Designing a minibinder for a Ni,Fe-hydrogenase maturation factor

A phenylalanine sits on a helix of this Ni,Fe-hydrogenase maturation factor from Thermoproteaceae, in a patch of leucines bordered by charged side chains. That patch is the site for a 68-residue helical minibinder.

Target sequence: MRVLVGYIGYLFKGDCAVGLRAGELLRGRGVEAVELSGDVFTMVDELMKLKPEKLILVGAAQRGRRPGAVEVYKFTPRSFGSPLEINDALRPSLEGRISLEDLLIGLSVLGRPTDEIYVVECEPPRPDPVVGLSPEGEKCAEELAKRAEELYVQA

Starting binder: SLLDELEEEFPEKARVIRLLLRLFRFFKKRKDEEAVKYYAKNIKYYLKEFEDHEEVYEEILKELEENQ

Predicted complex (target, then binder):
């Protein structure tokens, strides 16, 4: 079974870069982990070409949870009722550096390489427009890597 | 392009059509015939609001029907 970790992060928005750090840690542990970058169409296209049987997505997601909270779950595609609803959901991903949230919308709309998609995400403690992780962000990146590795070896 | 000209006059409507065209092209490349039909139908629906802009209307319509 081919298991792949896809990590995403934005270097210039503080702790929103935790996915990049987690990816670095995972690759240092021999995990097959790839950085996802570019627009949402490019990311989904690349994942479709890689054809993983199990996909583990790692990064920051701003959901209003406790700062640094880590959540692990199986991805379920979101349904959209109209092209206008899709447009509104995808528009942020076309106007800047895309986030994990944007990628999940793209996977819902554009398709998935597998039905076995798991998300390992954290609430970024400090998503300010600065370079570098806070101490809390570093701890979050370590937990992201730990939880993603646990899923990776369970295959 | 002609869609860029439309965007100056009708920026929000042009952005909707532009995204729908990206979706259409994405699914066409992947040969997902149901998705291609879905997005082509929706693009044609929104294009009716631009029938007075004949060049943009005709150019987009040609793309939707090319390779069918």
């Amino acid at each position: 079974m081919r298991v792949l970790v896809g990590y995403i992060g934005y270097l210039f928005k503080g702790d929103c870069a935790v996915g990049l750090r987690a990816g670095e840690l995972l690759r240092g542990r021999g995990v097959e982990a790839v950085e996802l970058s570019g627009d949402v169409f490019t990311m989904v296209d690349e994942l479709m070409k890689l054809k993983p049987e199990k996909l583990i997505l790692v990064g920051a997601a701003q959901r209003g949870r406790r700062p640094g909270a880590v959540e692990v779950y199986k991805f379920t595609p979101r349904s959209f009722g109209s092209p206008l609803e899709i447009n509104d959901a995808l528009r942020p991903s076309l106007e800047g550096r895309i986030s994990l949230e944007d990628l999940l919308i793209g996977l819902s709309v554009l398709g998935r390489p597998t039905d076995e998609i798991y998300v390992v995400e954290c609430e970024p403690p400090r998503p300010d427009p600065v370079v570098g992780l806070s101490p809390e962000g570093e701890k979050c990146a370590e937990e992201l890597a730990k939880r993603a590795e646990e899923l990776y070896v369970q295959a | 392009s002609l869609l860029d000209e439309l965007e100056e006059e009708f920026p929000e409507k042009a952005r909707v059509i532009r995204l729908l065209l990206r979706l259409f092209r994405f699914f066409k490349k992947r040969k997902d015939e149901e998705a291609v039909k879905y997005y082509a139908k929706n693009i044609k629906y929104y294009l009716k609001e631009f029938e007075d802009h004949e060049e943009v209307y005709e150019e987009i319509l040609k793309e939707l029907e090319e390779n069918q």

All structures here are computed, and every verdict on binding comes from assessing those models rather than from measurement.

The binder's second helix lies along the site. Its L19, R22, L23 and F26 surround that phenylalanine, the target's F41, while its third helix reaches the target's P83 and L84. Each trial mutates the best design so far and is compared with it. Mutations always name binder residues.

What does V16N/Y46I, spanning the second and third helices, do? Predicted binding stays about the same, so the starting design remains. Both original residues rest against the target's L84. The polar N16 only grazes that area and I46 has no steady contact, suggesting that the original contacts contribute little or are compensated nearby.

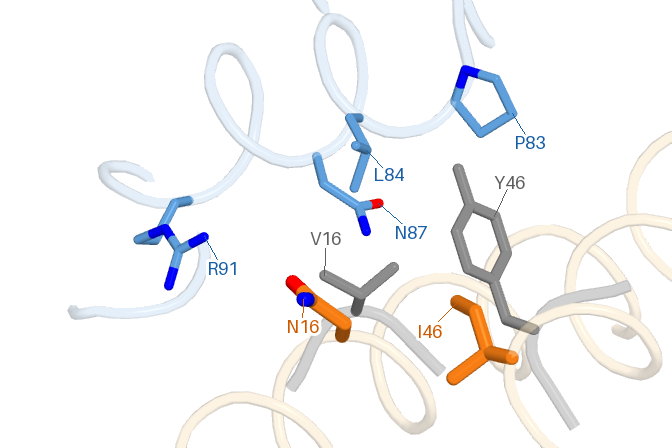
V16N/Y46I near the target's P83, L84, N87 and R91, with old side chains gray, new ones orange and target residues blue. Dashes in these pictures mark polar contacts in a single prediction; the text goes by what most predictions agree on, which may be fewer bonds.

How does R30Q, farther along the second helix, fare? It makes little predicted difference and is not kept. Arginine forms a salt bridge with the target's D45 and leans on M48, whereas the shorter, neutral glutamine just brushes D45. This salt bridge appears dispensable.

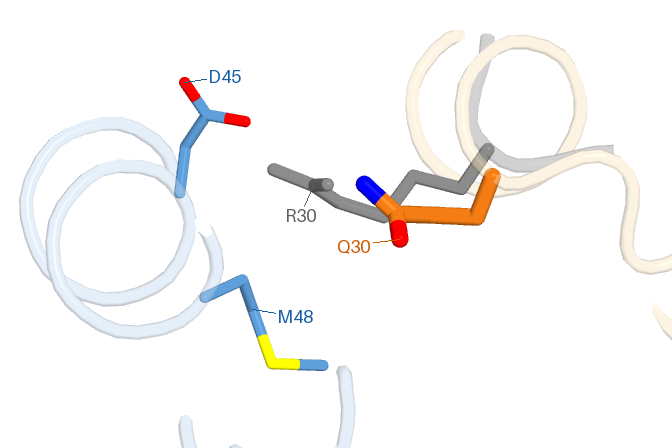
R30Q beside the target's D45 and M48.

What happens with L19E/L20F/Y46W? The result is a large predicted loss, with no reliable placement of the binder. L19 normally nestles among the target's F41, N87, L90 and L94, where burying a charge could be costly. But L20 and Y46, beside the target's P83 and L84, also grow, so the cause is unresolved.

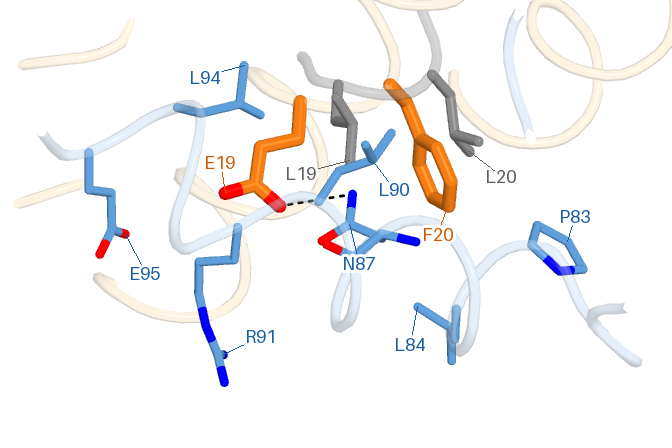
L19E/L20F with the target's P83, L84, N87, L90 and L94.

And R22W/F26M/Y46F? This combination is predicted to impair binding severely and leaves the binding mode uncertain. Tryptophan cannot reproduce R22's salt bridge to the target's D39, methionine replaces a ring lying against the target's F41 and L110, and position 46 loses its hydroxyl. The trial cannot separate these effects.

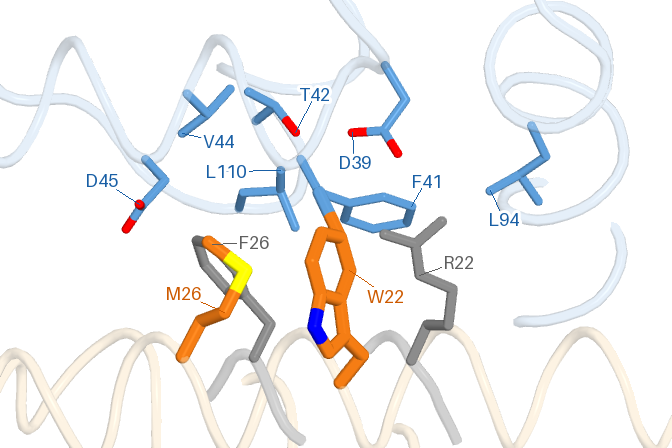
F26M/R22W with the target's D39, F41, D45 and L110.

What about V16F alone? It brings a predicted gain and is carried forward. Valine reaches only the target's L84, while phenylalanine spreads across P83, L84 and N87. The broader nonpolar face probably covers this stretch of helix more fully.

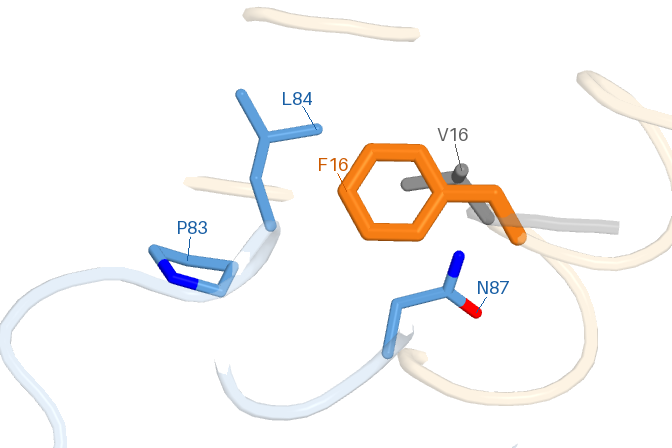
V16F beside the target's P83, L84 and N87.

How does the new design respond to F27I/Y38I? A large predicted loss follows, and the complex can no longer be modelled with confidence. F27 had met the target's L110, and Y38, on the third helix, its P83. Branched isoleucines may fit these surfaces poorly, though either mutation could be responsible.

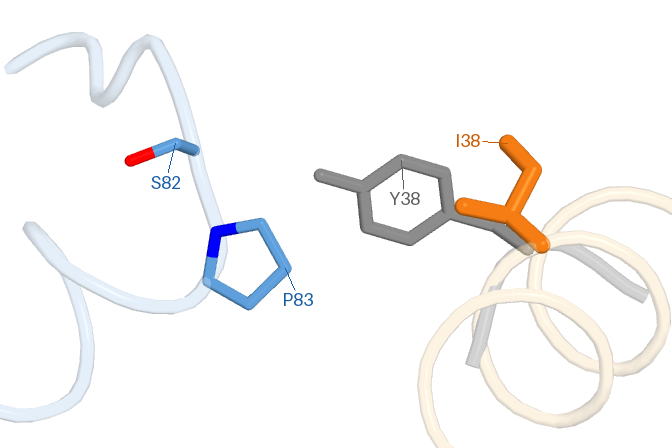
Y38I, laid onto the earlier design's pose, near the target's S82 and P83.

What comes of R15K/V36I? The pair is predicted to improve binding and joins the best design so far. R15 only skims the target's E95, whereas K15 lies against R91. Position 36, on the third helix, has no steady target contact in either form. Lysine may fit better, or isoleucine may stabilize the fold, but neither is tested alone.

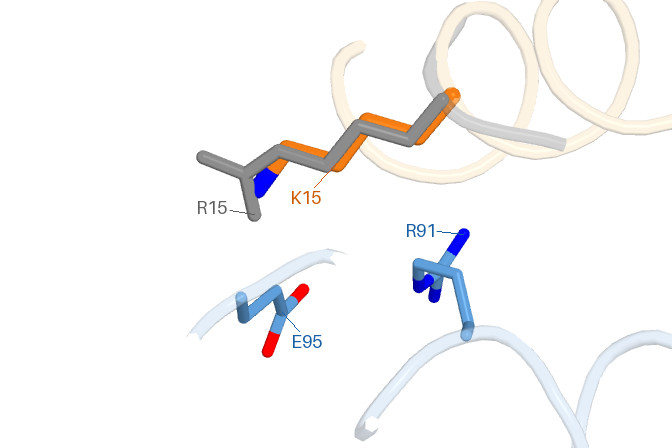
R15K beside the target's R91 and E95.

Does Y46H change anything? It causes a large predicted loss. Tyrosine now rests on the target's P83, and the smaller histidine loses that contact, while the binder's K15 sits close to the like-charged R91 of the target. Since isoleucine was tolerated earlier without a steady contact, losing the contact does not by itself explain the drop.

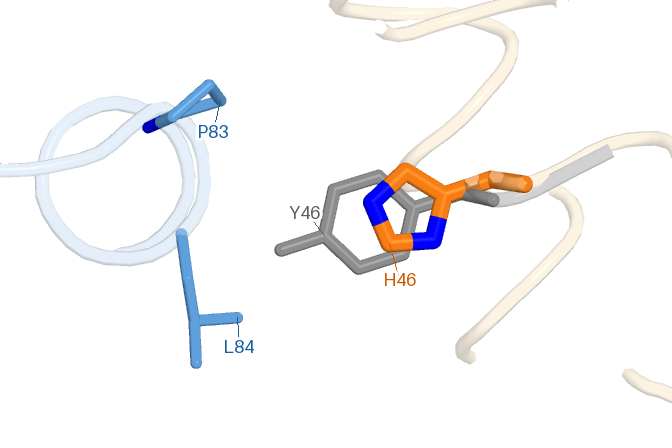
Y46H near the target's P83 and L84.

What does A35K do on the third helix? Predicted binding is essentially unchanged, and the mutation is set aside. Neither side chain steadily touches the target. The binder's K29 loses a salt bridge to the target's D45 at no evident cost.

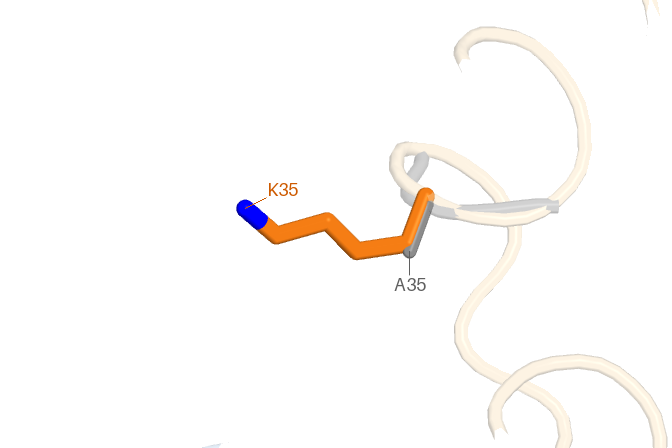
A35K, with no target residue close enough to be drawn.

How does K15F/L23I compare? It comes out about level in predicted binding and is not adopted. F15 extends beyond the target's R91 to N87 and L94, and I23 adds L110 to leucine's contact with F41. The binder's R30 meanwhile loses its salt bridge with D45. More contact does not necessarily bring a predicted gain.

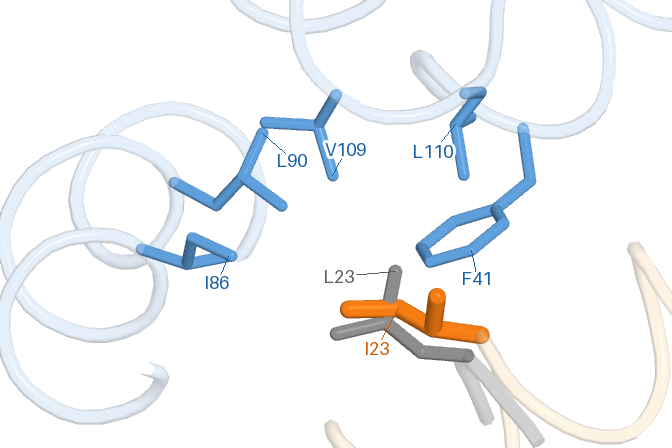
L23I among the target's F41, I86, L90, V109 and L110.

What follows from E12Q/F27L? There is no clear predicted gain or loss, so the best design so far stands. Glutamine gives up E12's salt bridge to the target's R91, and leucine preserves the contact with L110. Position 27 therefore seems not to require a ring.

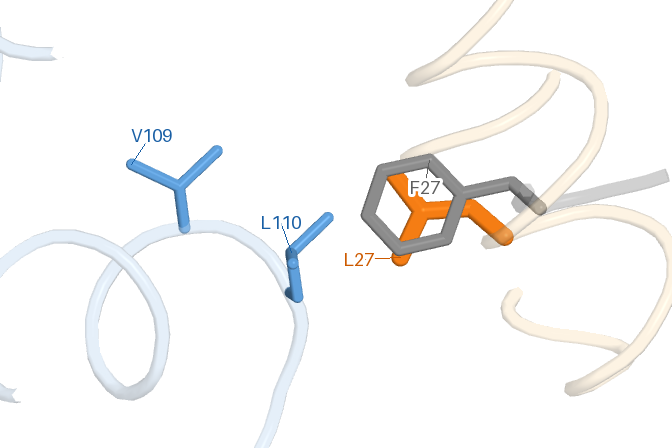
F27L beside the target's V109 and L110.

What does F26M do on its own? It is predicted to impair binding greatly, with no dependable docking arrangement. Phenylalanine lies against the target's F41 and L110, and a flexible methionine probably cannot replace its flat, rigid surface. This mutation may have been enough to cause the earlier loss with R22W/F26M/Y46F.

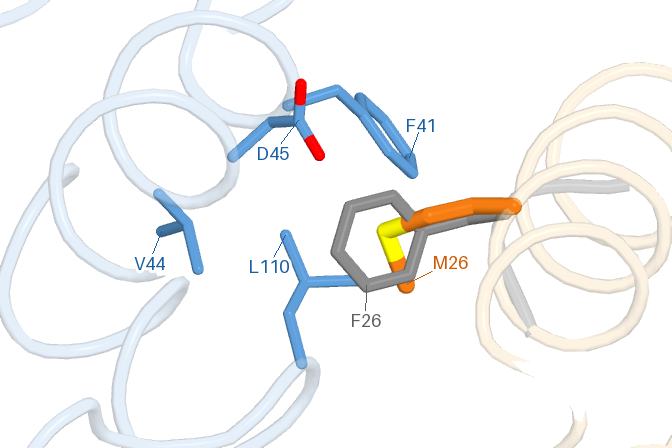
F26M, laid onto the earlier design's pose, with the target's F41, V44, D45 and L110.

And F16Y/F27W? Here the predicted loss is large, and the binder's position becomes uncertain. Tyrosine adds a hydroxyl to the ring covering the target's P83, L84 and N87, while tryptophan adds bulk by L110. Crowding at either place is plausible but unconfirmed.

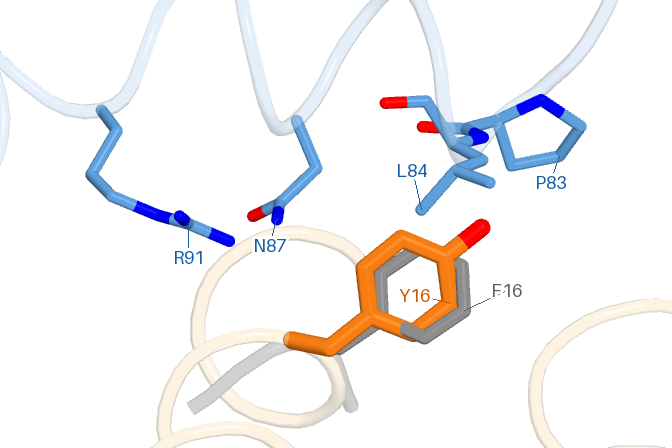
F16Y near the target's P83, L84, N87 and R91.

What happens with L23I/R30Y/A35K? Together they give a predicted gain, and all are carried forward. I23 reaches the target's V109 and L110 as well as F41. Y30 replaces the salt bridge to D45 with a hydrogen bond and stays against M48, while K35 remains off the interface. The binder's L19 and F26 also gain contacts, suggesting a snugger fit overall. L23I and A35K each appeared in neutral trials, but that does not establish R30Y as the cause.

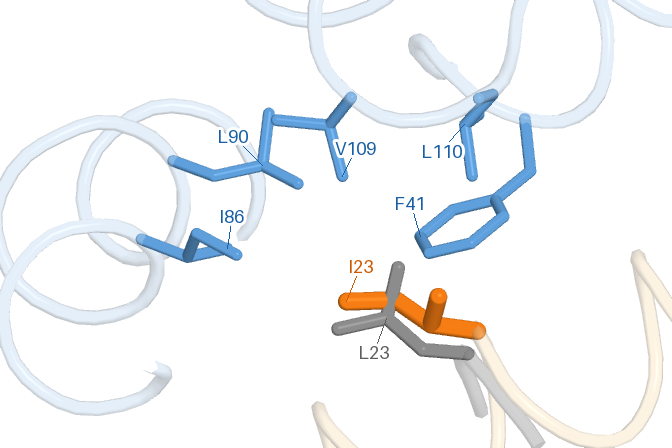
L23I with the target's F41, L90, V109 and L110.

How does L2A/K15F fare? Predicted binding hardly moves, and neither mutation is kept. Position 2, on the first helix, makes no steady target contact. F15 trades lysine's salt bridge with the target's E95 for contact with N87 and L94, apparently an even exchange.

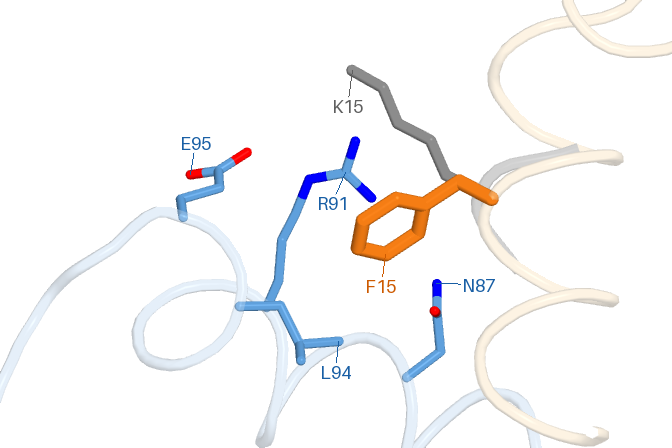
K15F among the target's N87, R91, L94 and E95.

What about L19Y/R22K/K29L, all on the second helix? The set is predicted to impair binding. Y19 touches the target's N87 and L94 but loses leucine's contacts with F41, L90 and R91. K22 stays beside F41 without the salt bridge to D39, and L29 cannot pair with D45 as lysine did. Both nonpolar fit and charge pairing may suffer, in unknown shares.

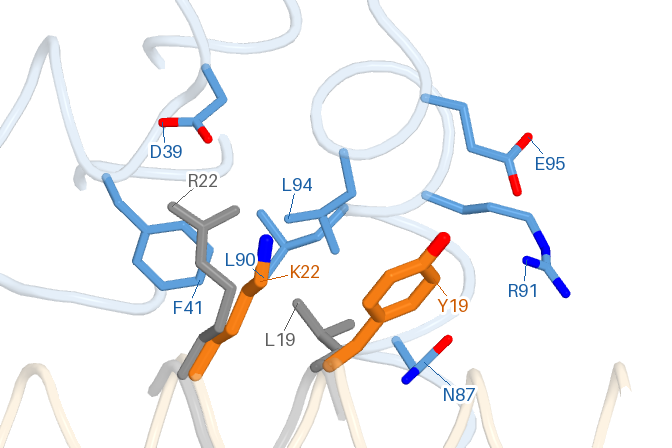
L19Y/R22K with the target's D39, F41, N87, L90 and L94.

What is the effect of F16R? It produces a predicted loss. Arginine still reaches the target's L84 and N87 but no longer P83, and the binder's K15 loses contact with R91. A flexible, charged chain seems a poorer cover for this surface than phenylalanine.

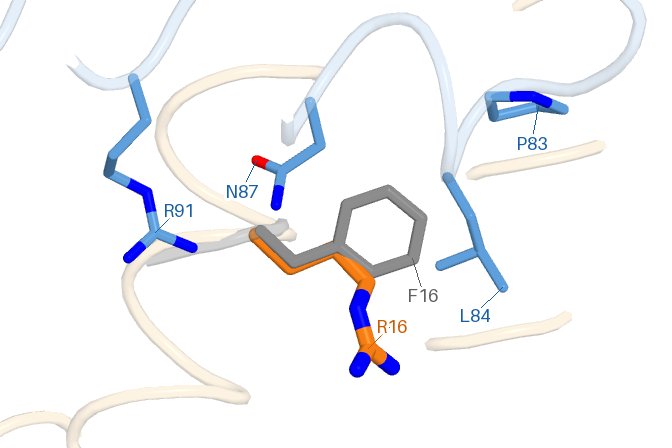
F16R beside the target's P83, L84, N87 and R91.

Where does F27H/Y30R leave the design? Predicted binding is about the same, and the pair is not retained. H27 keeps the contact with the target's L110 and hydrogen-bonds to the backbone of V109. R30 stays against M48 but lacks tyrosine's hydrogen bond to D45. The changes may offset each other, or both may matter little.

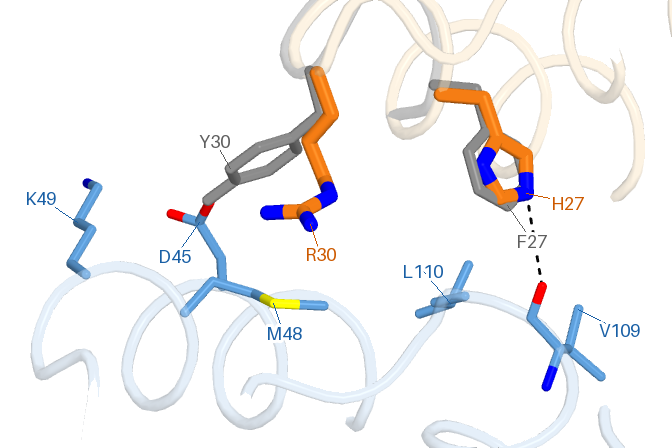
Y30R/F27H with the target's D45, M48, V109 and L110.

The best design overall carries R15K/V16F/L23I/R30Y/A35K/V36I. It shows a large predicted gain over the start, and its interface is modelled with confidence.

Final binder: SLLDELEEEFPEKAKFIRLLLRIFRFFKKYKDEEKIKYYAKNIKYYLKEFEDHEEVYEEILKELEENQ

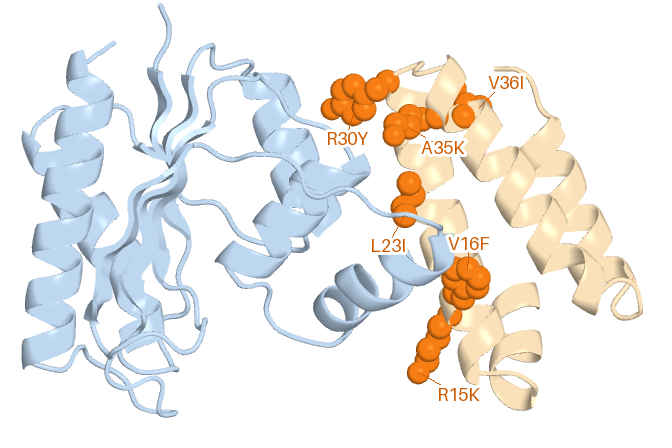
The final complex, with the target pale blue, the binder pale orange and side chains that differ from the start as orange spheres.

For this target, the predictions favor a helix that lays nonpolar side chains over F41, L110 and the stretch from P83 to L90. The clearest preferences are phenylalanine at binder position 26, against the target's F41 and L110, and at 16, across its P83, L84 and N87. Leucine at 19, arginine at 22 for the target's D39, and isoleucine or leucine at 23 complete the center, although they are never tested singly. Tyrosines at 38 and 46 meet the target's P83.

The edges allow more choice: lysine or phenylalanine at binder position 15, phenylalanine, leucine or histidine at 27, and tyrosine, arginine or glutamine at 30. The salt bridges from binder positions 12 and 30 appear optional. The predictions argue against F26M, F16R and Y46H individually. They also suggest caution with charge or bulk at 19, isoleucine at 27 or 38, tryptophan at 27 and tyrosine at 16, whose predicted losses arise only in combinations.